Researcher: The target is a universal stress protein from Sporolactobacillus: MSETLSHTINENGEITYRNILIAVDESKEAAKAFEAAVNLARKYDAHLLIVSFLNTGSLEALRTFTPQIHNMRAEVANRVNIFKKEAQNQGVKSVSVFTGEDSPASAIIEKVIPQYHCDLIVCGAMGTTKLDRFLIGIGSQSSYMARLAPCSVLIVR

The starting design is a 90-residue minibinder: MDYKWKTLDADLSALADLGLDPDDFELVFGVNPDGNVMVDLAAKSPSISYSNVRYFYFQDDDTAELVIKNKKTGTDTKYTFKKADLLALQ

Predicted structure:
């Protein structure tokens, strides 16, 4: 077991991936990144974790008590479940989803990646995506994830 | 797609570790027409504020989970359910 390594090496000396995280939103860049993540998950017979975040900044006053906030959270979950169903239809055997609200990128990197043992992060290109919505309104970009993630990052252009 | 929300019986005493009064809240679950399931925390009245926490939701084929995290301390608590059990309650 190479527990000190951030990746798995097969008998041919090739890097492989077992737990792939894909960050999704409504953008074209996220759709391309999703396709790449699905292809890799099928190739390596990997688990695919699909991540998306609800932006509730303009609805702060509603966040606690209204049917609208529950329905908004549910709409994010519905959208991610559509991605999950699509990945399963394309042959990914193991799929989970993770959604949340108002989470900083460092908390995702520090908690989500280690908790689910992610060894590859797939995301869209910097400056051409709405990736900031995934990372809770930071003007952050794919380079932020590439600098801070404790595992490999694939930036899909 | 509309979710139908119902109250869950749950031990909410761990909310106190997050700075929330357990008596102010109830756990709810929603099911949509496609059979997707979600667990969430609902406040019992509009005067209740909980801006110091963040919500996270995990699902796979069998399980639905709500995680509530105090953003200041990092302390969290989890409520995990089998989807089949929730679907049987609707």
């Amino acid at each position: 077991m190479s527990e000190t390594l951030s990746h798995t090496i097969n008998e041919n000396g090739e890097i492989t991936y077992r737990n792939i995280l894909i960050a999704v939103d409504e953008s074209k860049e996220a759709a391309k990144a999703f396709e790449a993540a699905v292809n890799l998950a099928r190739k390596y017979d990997a688990h695919l974790l699909i991540v998306s975040f609800l932006n509730t900044g303009s609805l702060e006053a509603l966040r606690t008590f209204t049917p609208q906030i529950h329905n908004m959270r549910a709409e994010v979950a519905n959208r991610v479940n559509i991605f999950k169903k699509e990945a399963q239809n394309q042959g990914v055997k193991s799929v989970s989803v993770f959604t949340g609200e108002d989470s900083p990128a460092s908390a995702i990197i520090e908690k989500v990646i280690p908790q689910y043992h992610c060894d590859l992060i797939v995301c869209g290109a910097m400056g051409t995506t709405k990736l900031d919505r995934f990372l809770i309104g930071i003007g952050s970009q794919s380079s932020y994830m590439a600098r801070l993630a404790p595992c490999s990052v694939l930036i899909v252009r | 797609m509309d979710y139908k929300w119902k109250t869950l019986d749950a031990d909410l005493s761990a909310l106190a570790d997050l700075g929330l009064d357990p008596d102010d809240f109830e756990l709810v679950f929603g099911v949509n027409p496609d059979g997707n399931v979600m667990v969430d925390l609902a406040a019992k009245s509009p005067s209740i504020s909980y801006s110091n926490v963040r919500y996270f939701y995990f699902q796979d084929d069998d399980t639905a989970e709500l995680v509530i995290k105090n953003k200041k301390t990092g302390t969290d608590t989890k409520y995990t359910f089998k989807k089949a059990d929730l679907l049987a309650l609707q």

How does it sit?

Modeller: Every structure and outcome here is a computed prediction, unconfirmed by experiment. The binder's fourth strand pairs with a target strand, forming backbone hydrogen bonds to target V97, T99 and E101, while binder F56 and F58 lie against target F98. Binder Y3, W5, M38 and D40 cover a target helix around H70, R73 and A74.

Researcher: What happens with the binder edits Y3R, L41M and D60Y? Y3 rests on target A74 and hydrogen-bonds to N78, L41 grazes target H70, and D60 meets target S96.

Modeller: Predicted affinity falls sharply. The binder shifts, with M41 reaching target F65 and Y60 reaching target F98, Q115 and Y116, but R3 finds no steady partner. Losing the tyrosine's hold on the helix may outweigh those gains, though no edit is isolated.

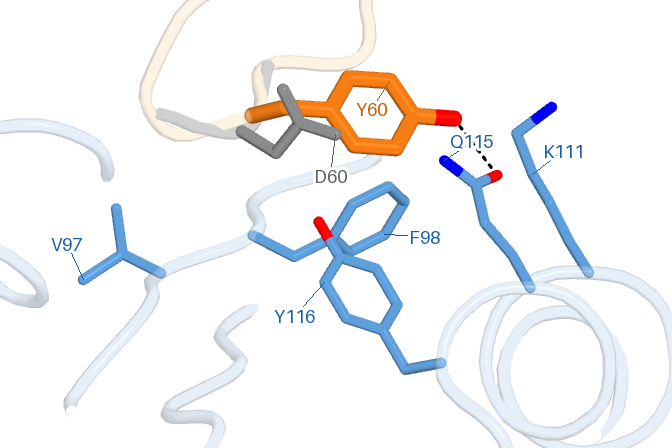
D60Y near target F98, Q115 and Y116, with the old binder overlaid on the new pose, the old side chain gray, the new orange and target residues blue. The close-ups each come from a single predicted structure, whose polar contacts are dashed; only those that persist from model to model count as bonds in the text.

Researcher: And M38F, Y50R and F56V? M38 lies on target R73 and A74, Y50 bonds to the target backbone at R63 and T64, and F56 covers target F98 and G100.

Modeller: This variant is predicted to bind much more weakly. F38 adds target A77, but V56 loses target G100, and R50 sits near target R73. Charge repulsion and thinner packing could both contribute.

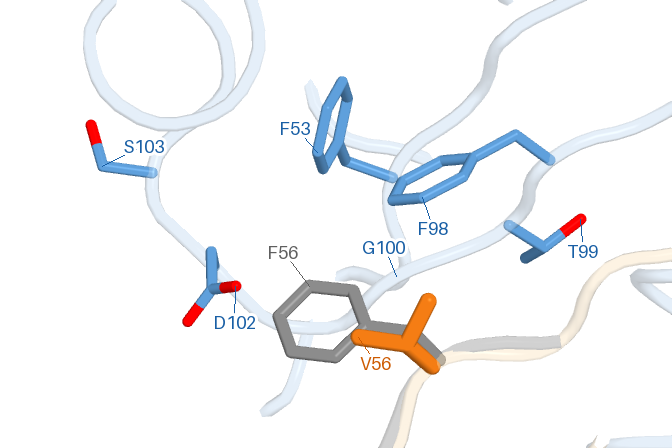
F56V beside target F98, T99 and G100.

Researcher: What about N36V, M38Q and D40F in strand 3? Besides M38's helix contacts, N36 touches target N81, and D40 hydrogen-bonds to target H70 and forms a salt bridge with R73.

Modeller: The modelled interface deteriorates. V36 keeps its contact, Q38 moves to target A77, and F40 lies against the helix without the aspartate's polar bonds. Target R73 may need an acidic partner here.

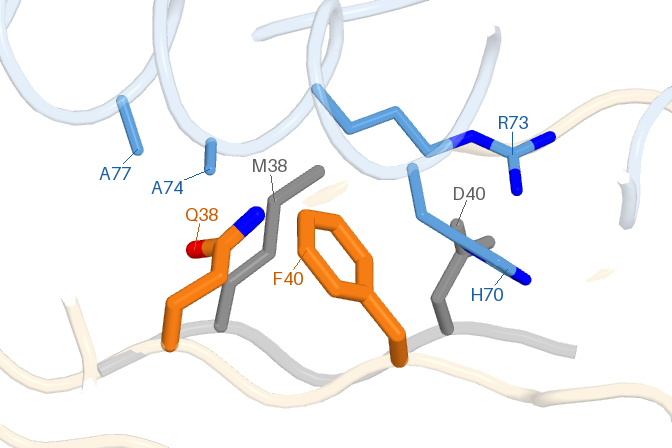
D40F and M38Q facing target H70, R73, A74 and A77.

Researcher: How about Y57H, F58N and Q59L along the pairing strand? Y57 bonds to target R73 and T99, F58 contacts target S96, F98 and Y116, and Q59 pairs with target V97.

Modeller: Predicted affinity falls. H57 and L59 turn toward target A77, and N58 only brushes target V97. The lost backbone bonds and aromatic packing suggest a loosened strand pairing.

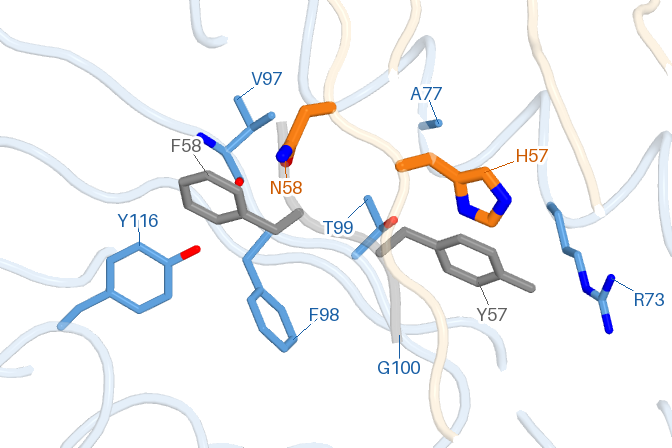
Y57H and F58N near target R73, A77, V97 and F98.

Researcher: What does I48V do, at a loop position with no steady target contact?

Modeller: Predicted affinity is essentially unchanged, so the starting design remains the parent. V48 skims target T64, and binder R54 loses its salt bridge to target D102 at no evident cost.

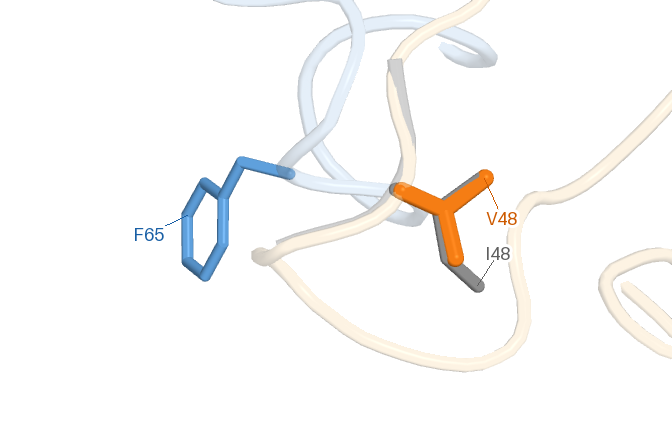
I48V with target F65.

Researcher: And V67N in strand 5, where the valine also lacks a steady partner?

Modeller: This variant is predicted to bind more tightly and becomes the parent. N67 hydrogen-bonds to target K111, although binder Y50 lets go of target R63 and T64. An amide can accept a hydrogen bond from lysine where valine's side chain cannot, which probably explains the gain.

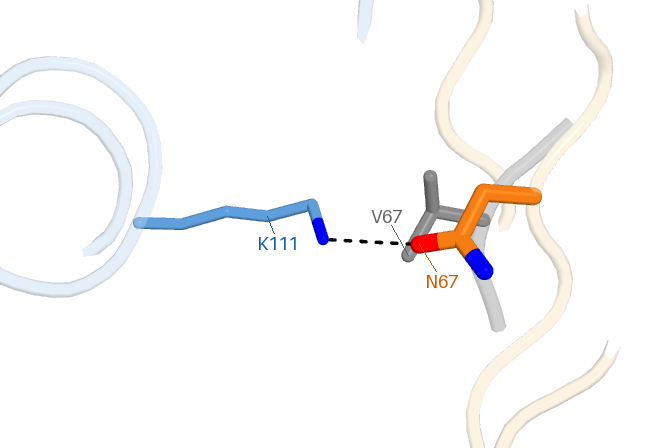
V67N beside target K111.

Researcher: What about N52I? That loop asparagine has no lasting contact with the target.

Modeller: The modelled interface deteriorates. I52 makes none either, but bonds disappear elsewhere, including binder Y55's to target E101. The effect may be indirect, through the loop's shape.

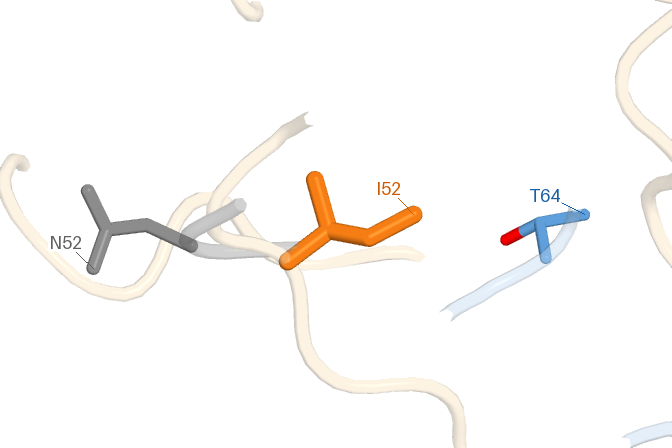
N52I with target T64.

Researcher: How do R54V, Q59P and K71E fare? R54 and K71 both form salt bridges with target E60 and D102, and Q59 pairs with target V97.

Modeller: Predicted affinity rises, and all three edits join the parent. V54 rests on target R73, P59 lightly touches the target's sheet, and E71 has no steady partner. The strand pairing also shifts register, so binder F56 now bonds to target T99, and binder F58 to target V97. Proline cannot donate a backbone hydrogen bond and might encourage that shift, but the credit belongs to the combination.

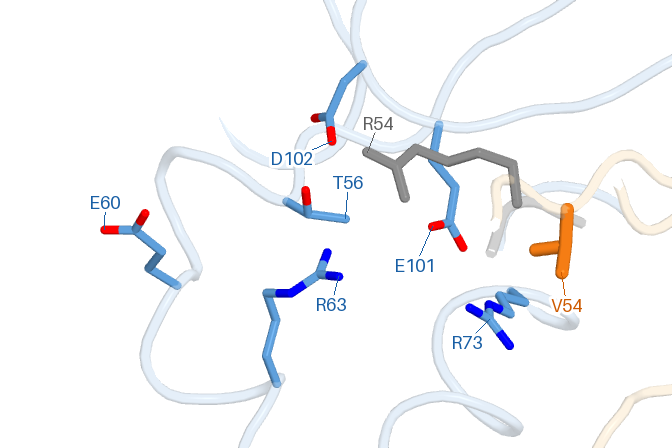
R54V among target E60, R73, E101 and D102.

Researcher: On that parent, what about Y3E, A42L and F56V? Y3 still holds target A74 and N78, A42 touches target H70, and F56 now leans on target R73.

Modeller: Predicted affinity drops steeply. The pose moves and L42 adds target P67, but E3 disengages and V56 keeps only its backbone bond. Removing both aromatic rings from the helix is a plausible cause.

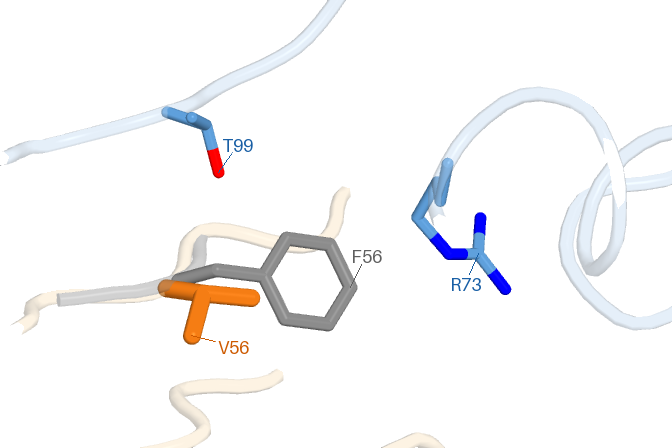
F56V near target R73 and T99.

Researcher: And W5N alone? This strand 1 tryptophan covers target H70 and A74 and hydrogen-bonds to N71.

Modeller: The modelled interface deteriorates severely, and the binder can no longer be placed reliably. The tryptophan is probably an anchor, offering a broad surface together with a hydrogen-bond donor. Asparagine is too small to supply both.

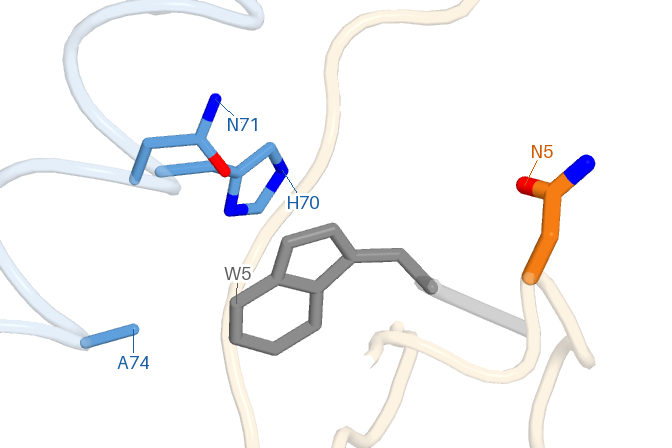
W5N with target H70, N71 and A74.

Researcher: What comes of M1G, M38I and Y55F? M1 grazes target N71, M38 lies on target R73 and A74, and Y55 contacts target F98 and K111.

Modeller: The variant is predicted to bind far more weakly. G1 brushes target E75 and F55 keeps the same partners, but I38 loses target R73, and binder E71 approaches the similarly charged target D102. Shorter reach at 38 and that repulsion may both matter.

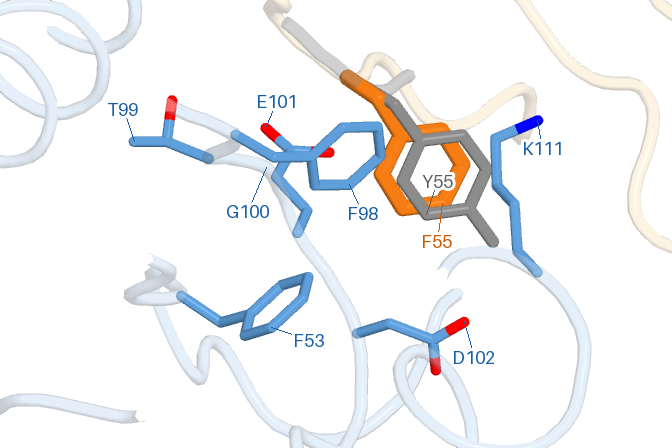
Y55F among target F98, D102 and K111.

Researcher: What about N32D, F58L and D76E? N32 hydrogen-bonds to target N78, F58 sits against target A77 and V97, and D76 forms a salt bridge with target K111.

Modeller: There is a large fall in predicted affinity. E76 preserves the salt bridge, but the binder moves, D32 loses the hydrogen bond, and L58 retains only glancing contacts, without its backbone bond. That points tentatively to positions 32 and 58.

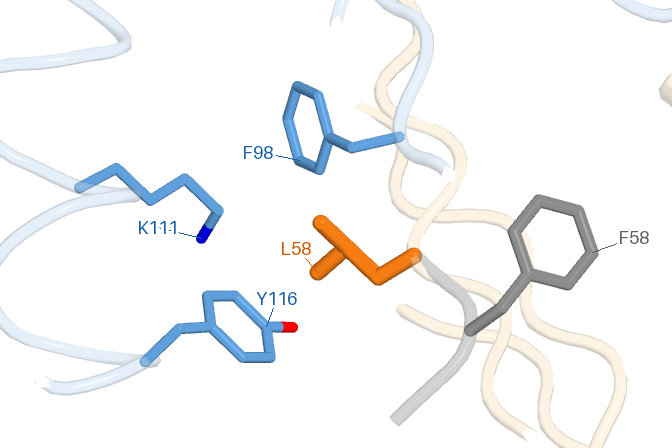
F58L near target F98, K111 and Y116, with the old binder overlaid on the new pose.

Researcher: Suppose D76E comes with L41V and F56L instead? L41 skims target H70 and R73, and F56 engages target R73 and T99.

Modeller: Binding is predicted to be weaker. V41 and E76 keep their predecessors' contacts, while L56 retains the backbone bond but leaves target R73. Binder N67 also loses target K111. A flat ring may suit the arginine better than leucine does, though these edits cannot be separated.

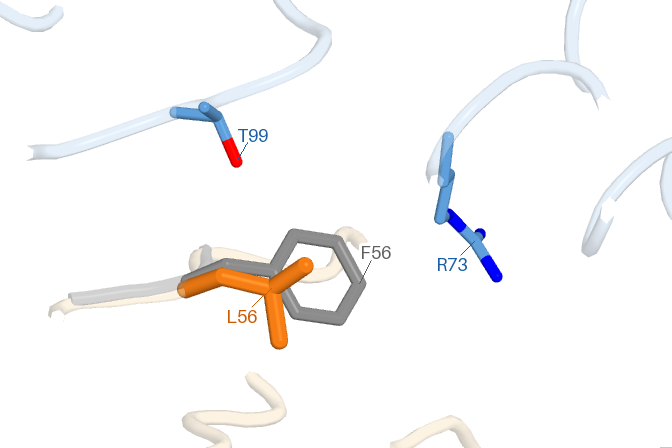
F56L beside target R73 and T99.

Researcher: And M1Q by itself, where the terminal methionine just reaches target N71?

Modeller: Predicted affinity falls. Q1 makes a similarly faint contact with target N78, so the contacts don't explain this result.

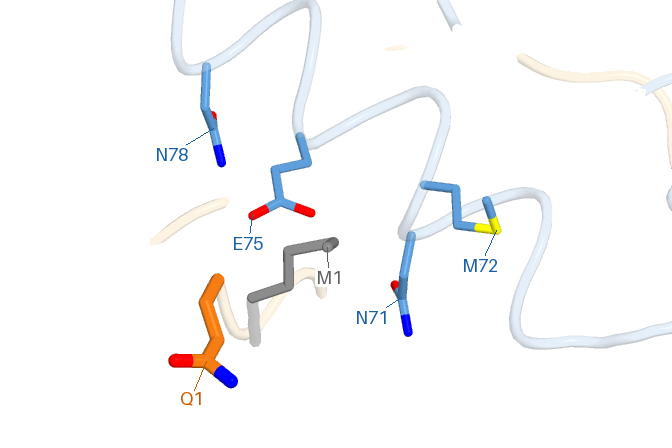
M1Q near target N71, E75 and N78.

Researcher: How about the loop edits M1L, P46V and D60E? M1 has that light touch, P46 has no steady partner, and D60 grazes target V95.

Modeller: The modelled interface deteriorates greatly. L1 settles on target E75, while V46 and E60 brush target T64 and Y116, respectively. The pose shifts, separating binder N32 from target N78 and binder Y57 from target F98. Peripheral gains seem to come at the expense of central contacts.

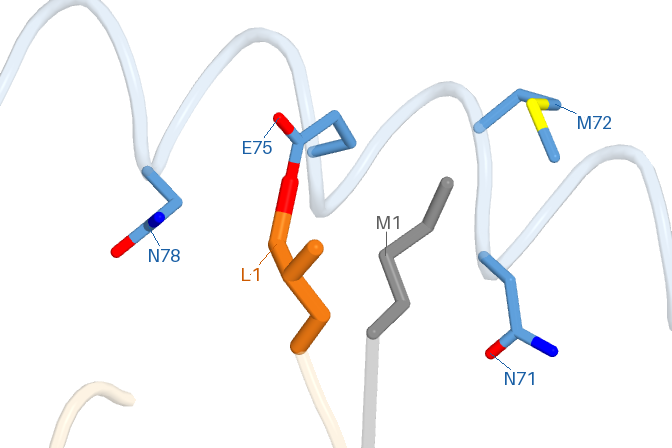
M1L with target N71, M72 and E75.

Researcher: What does V54Q do to the strand 4 contact with target R73?

Modeller: The variant is predicted to bind more weakly. Q54 hydrogen-bonds to target R73 and E101, while binder N36 loses its bond to target N78. The new bonds may not repay the cost of stripping water from a flexible polar side chain and fixing it in place.

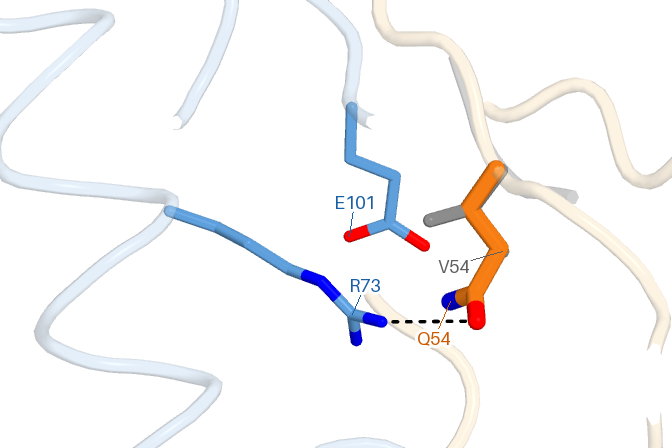
V54Q beside target R73 and E101.

Researcher: And M38Y alone, replacing the methionine over target R73 and A74?

Modeller: Predicted affinity falls a long way. Y38 touches target A74, A77 and N78 but gives up R73. Methionine's slim, flexible, nonpolar chain probably fits this spot, consistent with the losses in variants carrying phenylalanine, glutamine or isoleucine here.

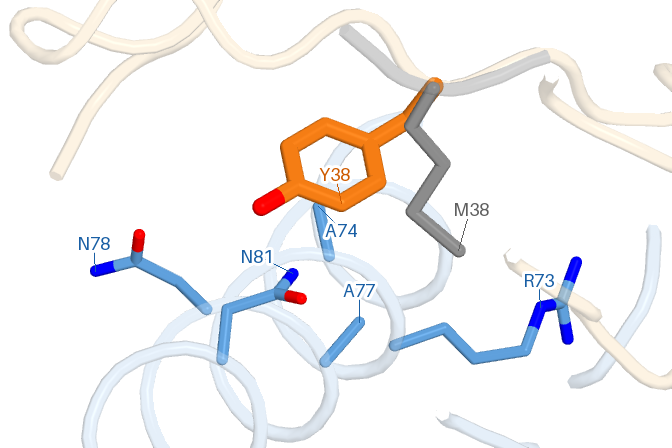
M38Y facing target R73, A74, A77 and N78.

Researcher: What about N32H, F56M and E65P? N32 bonds to target N78, F56 holds target R73 and T99, and E65 skims target Y116.

Modeller: Much weaker binding is predicted. In a shifted pose, H32 and M56 make only faint contacts without the old hydrogen bonds, and P65 has no steady partner. Those lost bonds could be responsible, and proline may also distort strand 5.

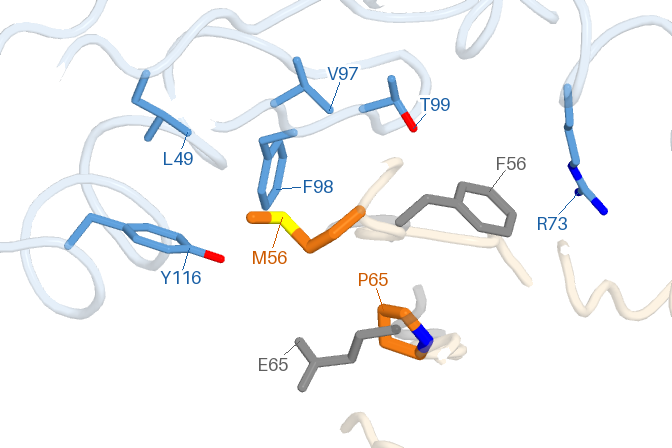
F56M and E65P near target R73, V97, F98, T99 and Y116.

Researcher: Which design is best overall?

Modeller: The one carrying R54V, Q59P, V67N and K71E, which has a confidently modelled interface and is predicted to bind far more tightly than the start: MDYKWKTLDADLSALADLGLDPDDFELVFGVNPDGNVMVDLAAKSPSISYSNVVYFYFPDDDTAELNIKNEKTGTDTKYTFKKADLLALQ

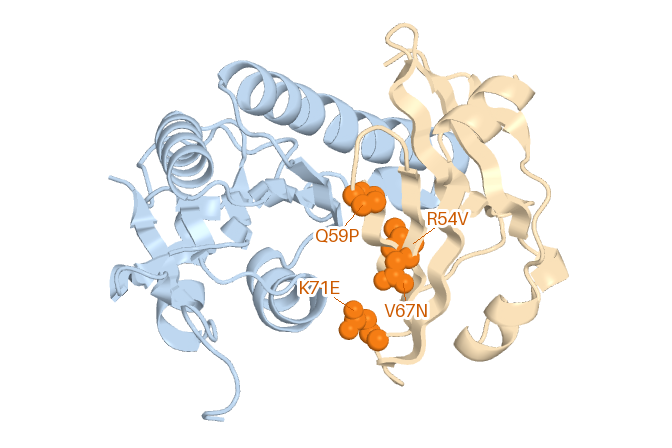
The final complex, with the target pale blue, the binder pale orange and side chains that differ from the start as orange spheres.

Researcher: So what does this target want from a binder?

Modeller: The predictions favor gripping its helix and neighboring strand together. Against the helix, they favor tryptophan at binder position 5, flexible methionine at 38 and small, nonpolar valine at 54, each supported by a single edit. Combined edits suggest, less firmly, keeping binder Y3 and N32 to hydrogen-bond with target N78, and acidic D40 opposite target R73.

Along the strand, they favor an aromatic run from binder Y55 to F58, with the phenylalanines pairing through their backbones to target T99 and V97 and laying their rings on the helix. Target K111 suits polar partners, namely binder N67, the only isolated gain, alongside acidic D76.

The predictions argue against shrinking those aromatics, putting a ring at binder position 38, or bringing like charges together. They also discourage trading established contacts for new ones, since several variants add packing or hydrogen bonds and still lose predicted affinity.